An asparagine on a helix, with a valine on the loop just beyond it, marked the site that a nanobody (VHH) was modelled against on 7-cyano-7-deazaguanine reductase from Azospirillum. All structures here were computed, and their implications for binding are estimates that no experiment has checked.

Target: MRRERLSTRPSPDARHDFLVELRGEPLPGVRLTLRLVPDLLVPDPASVVTYLAEFAGYADGLEALAVAILDDINNELVPRWVEVAVESDTPLPHRVVIEDRQPAWDNPRLVGRLRPL

Starting nanobody: QVQLVESGGGMVQPGGSLRLSCAASGFTFSDYFMSWVRRAPGKGPEWVSTINPRNNYISYADSVKGRFTISRDNAKNTLYLQMNSLKPEDTALYYCTASRYRRRPALGDEPAYWGQGTQVTVSS

Modelled complex:
Amino acid sequence: MRRERLSTRPSPDARHDFLVELRGEPLPGVRLTLRLVPDLLVPDPASVVTYLAEFAGYADGLEALAVAILDDINNELVPRWVEVAVESDTPLPHRVVIEDRQPAWDNPRLVGRLRPL
Amino acid sequence: QVQLVESGGGMVQPGGSLRLSCAASGFTFSDYFMSWVRRAPGKGPEWVSTINPRNNYISYADSVKGRFTISRDNAKNTLYLQMNSLKPEDTALYYCTASRYRRRPALGDEPAYWGQGTQVTVSS
């Protein structure tokens, strides 16, 4: 199972909201920008590399890819907030962005500082 | 065919303890967030606690922190709730729930699966 490759460490400071941004390439020509605000767990960046490699041969389209990554991050990292952006130039330049958050959490000042799509 | 079967409820005096169990079948238990939700008489559902698949993210409602402990045994497909220092306010029907994602039913999210519940009554 792909998400089993993700590993985590305890957050160094659960009292503050801070942003973690990771970039990767789950498939040739597909660019991932993953942004999250950790709750209790922070990702191990090396494990994300191994995790993304498990998408080799994925063929269900960019929307399904974004959802699959979102689900895995929600299940393994359990962040306060997460944004998955995947984009490709083929067959047509396009981007899929999906976001989720813990329902009780909000931090509009932090999220509002991020570059809009 | 999915089943969640709760057990371990009963009557106890204030200050007492109970251990609830939830036996799961019909789905891959180790892939699911498991939660306890309770419904007290005359009230809507109240989320109690959630545990993630890997048992490394555990959260509790403020009303039960320090008194209740959620745990899971993925080899036995079983969820537990150890309830200590019970209060009359803990009297409720306790449901086991399962969701593919992190869920808290009190926030409008619906779990994928619900048990039938086990009654806990804290009274003299």

Numbering is sequential along each chain, and residues belong to the binder unless marked as the target's. Each mutant was made from the running best and compared with it.

## Mutant 1

The mutations were F to Q at position 33, N to H at 52 and L to M at 107. F33 in CDR1 had rested on target N75 and V78, N52 in CDR2 had grazed target N75, and L107 in CDR3 had no steady partner. Predicted affinity fell sharply. No reliable pose emerged, possibly because the target valine lost a hydrophobic partner.

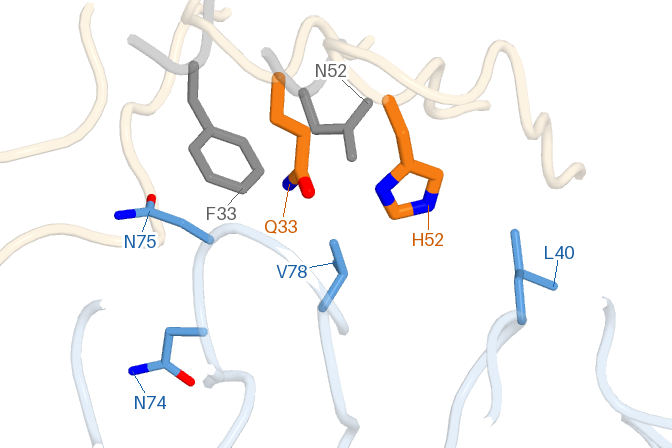
N to H at 52 and F to Q at 33 near target N75 and V78, with old side chains gray, new ones orange and target residues blue. The close-ups each come from a single predicted structure, whose polar contacts are dashed; the description keeps to bonds found in a majority of the models.

## Mutant 2

Y to H at position 57 came with R to D at 100. Y57 in CDR2 had hydrogen-bonded to target D39 and lain against target D39, L40 and V78. R100 in CDR3 had made a backbone hydrogen bond to target N75, close to the like charge of target R3. Predicted affinity was about unchanged, and the starting design stayed. H57 kept most of the tyrosine's contacts, D100 had no steady partner, and R102 gained a salt bridge to target D71.

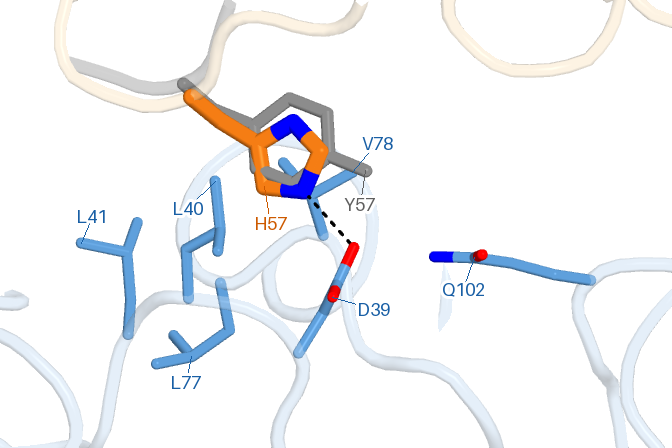
Y to H at 57 beside target D39, L40 and V78.

## Mutant 3

R to N at position 100 alone replaced the arginine near target R3 and N75. This was predicted to improve binding and became the running best. N100 made no steady contact, so relief of charge repulsion was a likely cause. Aspartate had also removed that repulsion, but its own charge or the accompanying histidine may have offset the benefit.

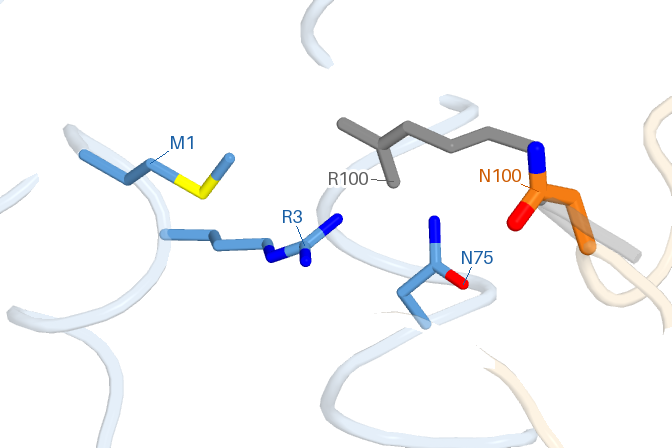
R to N at 100 near target R3 and N75.

## Mutant 4

This mutant combined F to N at position 33, Y to V at 57 and R to N at 102. Both rings had leaned on target V78, while R102 in CDR3 now only brushed target N74. A large predicted loss followed. The nanobody could not be placed with confidence, plausibly because smaller side chains left the patch around target V78 uncovered.

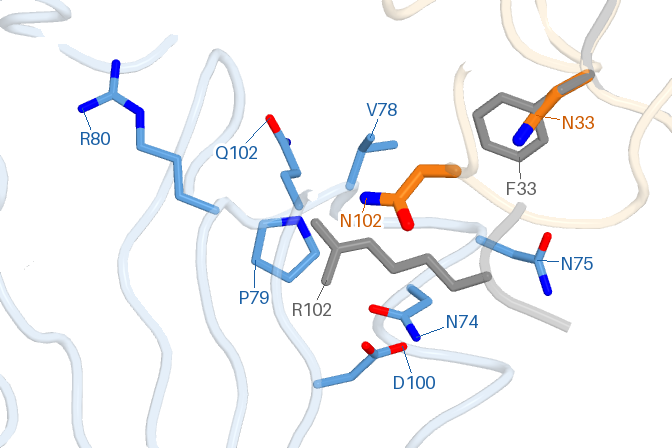
R to N at 102 and F to N at 33, overlaid on the earlier pose near target N74, N75 and V78.

## Mutant 5

N to G at position 56 was paired with E to G at 110. N56 in CDR2 had hydrogen-bonded to target T8 and touched target L41; E110 in CDR3 had no lasting contact. Predicted affinity dropped steeply. The pose became uncertain, perhaps through lost asparagine contacts or because glycine loosened the loops.

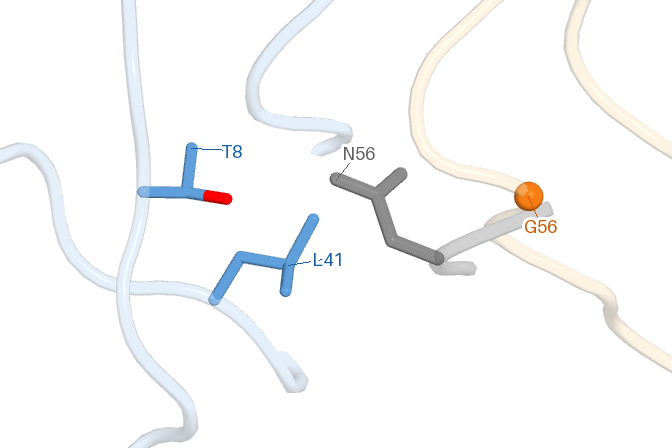
N to G at 56 beside target T8 and L41.

## Mutant 6

The mutations were D to W at position 31, R to H at 54 and R to Q at 102. D31 in CDR1 and R54 in CDR2 had formed salt bridges with target R3 and E76, respectively. R54 had also bonded to the backbone of target R3 and E4, and R102 had grazed target N74. The set was predicted to impair binding severely. In a shifted pose, W31 had no steady partner, H54 hydrogen-bonded to target E76, and Q102 brushed target N75. Losing both salt bridges probably contributed.

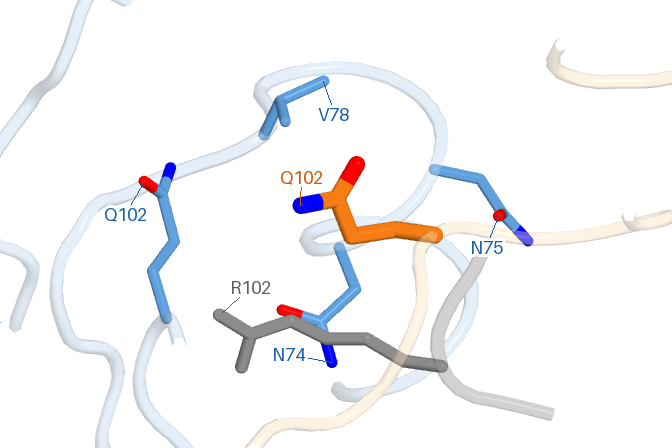
R to Q at 102 near target N74 and N75, with the old binder overlaid on the new pose.

## Mutant 7

R to N at position 103 and R to Y at 104 replaced CDR3 arginines that lacked steady contacts. Predicted affinity rose, and both were carried forward. N103 stayed free, Y104 lay against target Q102 and P103, and Y101 gained hydrogen bonds to target D71 and N74. Either the added ring or the reduced positive charge may have settled the loop.

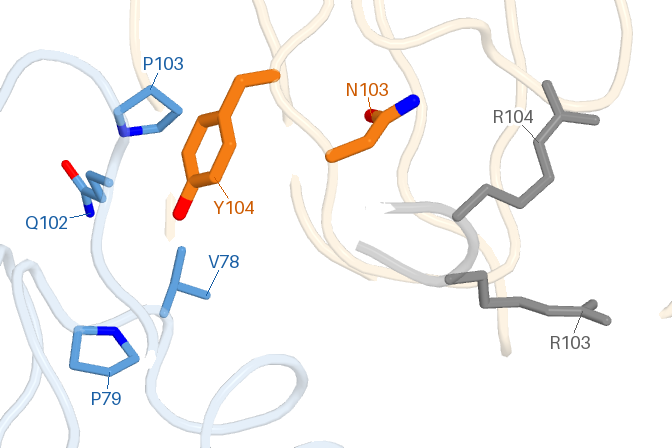
R to Y at 104 and R to N at 103 near target Q102 and P103, with the old binder overlaid on the new pose.

## Mutant 8

F to M at position 33 joined Y to R at 101 and R to L at 102. F33 had covered target N75 and V78, and Y101 had bonded to target D71 and N74. R102 had contacted target N74, N75 and V78 and formed a salt bridge with target D100. The result was a predicted gain and a new running best.

L102 nestled among target N74, V78, P79, D100, R101 and Q102, with a backbone hydrogen bond to target D100. M33 touched target N74 and V78 and made a backbone bond to target N75, while R101 made only glancing contact. The leucine's broad packing may have outweighed the lost polar contacts, though no mutation was tested alone.

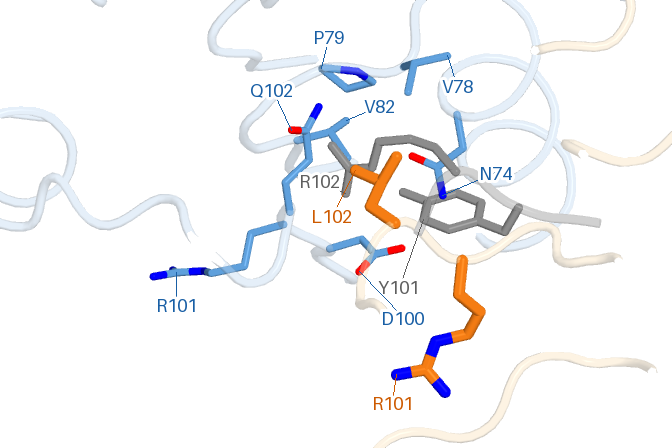
R to L at 102 and Y to R at 101 near target V78, P79 and D100, with the old binder overlaid on the new pose.

## Mutant 9

Y to T at position 32 accompanied N to L at 56. Y32 in CDR1 had skimmed target N75, and N56 by now only grazed target T8, L41 and E76. Predicted affinity fell. L56 packed against target L41, but M33 lost target N74 and R54 lost its bond to target E4. Other contacts appeared too, leaving no clear explanation.

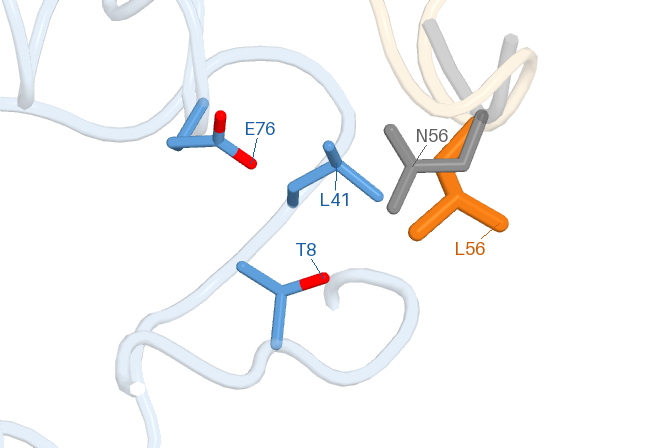
N to L at 56 among target T8, L41 and E76.

## Mutant 10

M to F at position 33 was combined with N to E at 100. M33 had contacted target N74, N75 and V78, while N100 now rested on target D71 and bonded to target N74 and N75. The predicted loss was large. F33 touched target N75 and V78, E100 scarcely reached the target, and hydrogen bonds from S30, D31 and N52 disappeared. Glutamate may have been repelled by target D71, or the rigid ring may no longer have suited the interface.

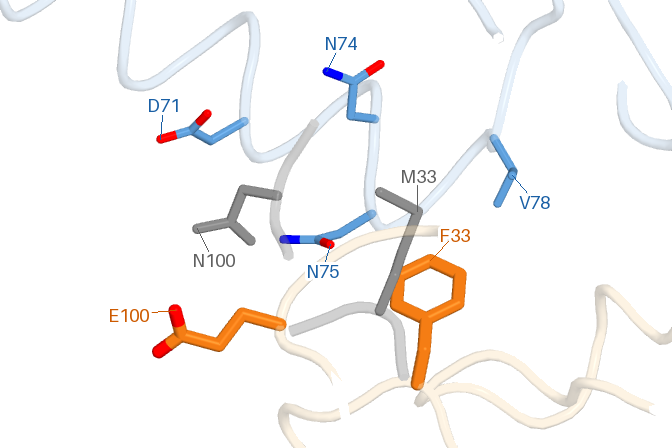
M to F at 33 and N to E at 100 near target D71, N74, N75 and V78.

## Mutant 11

N to G at position 56 came with L to R at 102. N56 had made only light contacts, whereas L102 had covered the surface around target V78, P79 and D100. Predicted affinity fell a long way, with no dependable pose. Arginine had been tolerated at 102 earlier, so the glycine may have mattered alongside the lost leucine packing.

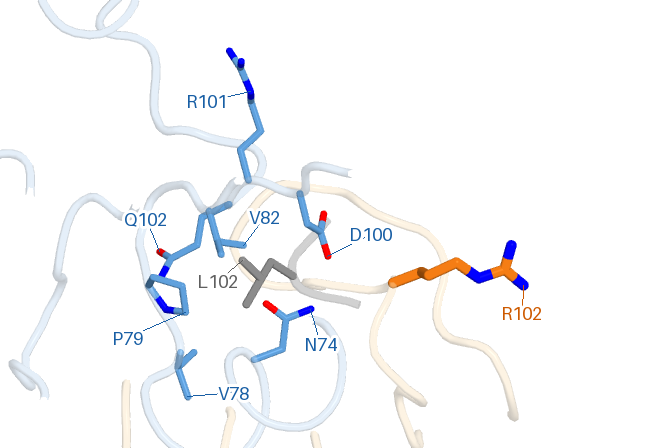
L to R at 102, overlaid on the earlier pose near target V78, P79 and D100.

## Mutant 12

The mutations were Y to N at position 57 and S to T at 99. Y57 had engaged target D39, L40 and V78, and S99 in CDR3 had brushed target N75. Together they were predicted to impair binding greatly. No convincing pose remained, possibly because asparagine could not span the surface that a ring had covered.

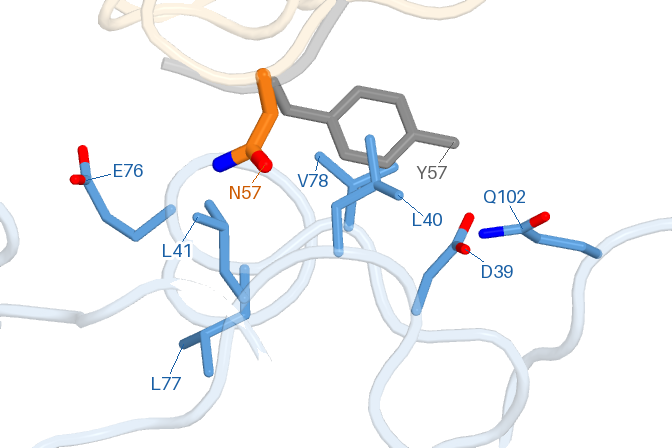
Y to N at 57, overlaid on the earlier pose near target D39, L40 and V78.

## Mutant 13

P to T at position 53 joined N to W at 56. P53 in CDR2 had pressed against target R3 and N75, while N56 had sat lightly by target L41. A steep predicted loss resulted. W56 reached target L41, L77 and V78, but T53 hardly met the target, and D31 and M33 lost their backbone bonds to target N75. M33 also left target V78, suggesting that the bulky indole displaced CDR1.

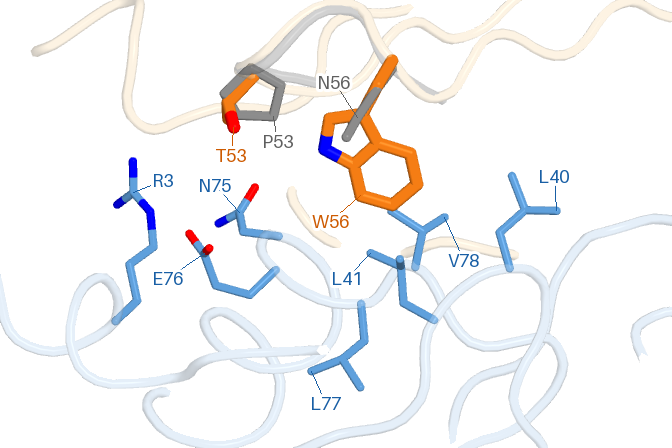
N to W at 56 and P to T at 53 near target L41, N75 and V78, with the old binder overlaid on the new pose.

## Mutant 14

S to D at position 30 was paired with P to G at 53. S30 in CDR1 had made a backbone hydrogen bond to target R3, and P53 had touched target R3 and N75. Predicted affinity rose, making this the running best. D30 and G53 both gained backbone bonds to target N75, although M33 and N100 lost their bonds to it. Removing the proline ring may have let the loops fit more closely around that asparagine.

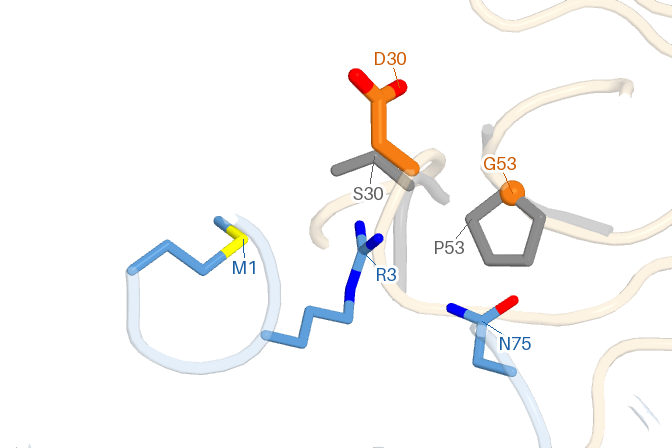
S to D at 30 and P to G at 53 near target R3 and N75.

## Mutant 15

Y to W at position 32 came with Y to W at 57. Y32 had grazed target N75, and Y57 had bonded to target D39 and Q102 while covering target L40 and V78. Predicted affinity held roughly level, so the running best stayed. W32 remained peripheral, and W57 kept the bond to target D39 and the packing on target L40 and V78, apparently an adequate substitute.

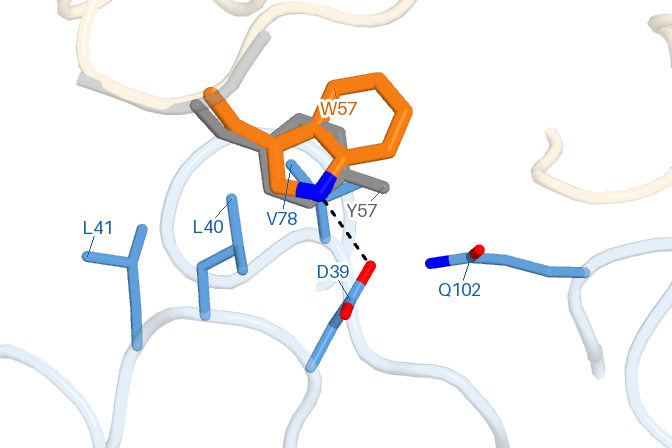
Y to W at 57 beside target D39, L40, V78 and Q102.

## What the predictions favored

Mutant 14 was the overall best, with predicted affinity far above the start. It carried D30, M33, G53, N100, R101, L102, N103 and Y104.

Final nanobody: QVQLVESGGGMVQPGGSLRLSCAASGFTFDDYMMSWVRRAPGKGPEWVSTINGRNNYISYADSVKGRFTISRDNAKNTLYLQMNSLKPEDTALYYCTASNRLNYPALGDEPAYWGQGTQVTVSS

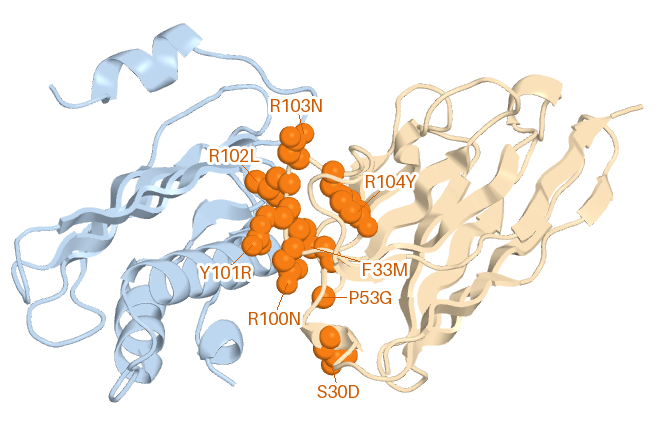
The final complex, with the target pale blue, the binder pale orange and side chains that differ from the start as orange spheres.

The predictions favored a binder that surrounded target N75 with backbone-mediated hydrogen bonds from positions 30, 31, 52 and 53, and covered target V78 with hydrophobic side chains, here M33 and L102. Position 57 suited a ring able to hydrogen-bond to target D39. An acid at 31 and an arginine at 54 paired with target R3 and E76, while neutral asparagine fared best at 100, the only position mutated alone.

The features to avoid, inferred mostly from combined mutations, were polar amides at 33, loss of the ring at 57, charge at 100 and removal of the salt bridges at 31 and 54. The predictions also favored keeping N56, since every mutant that replaced it fared worse, even when the replacement added packing.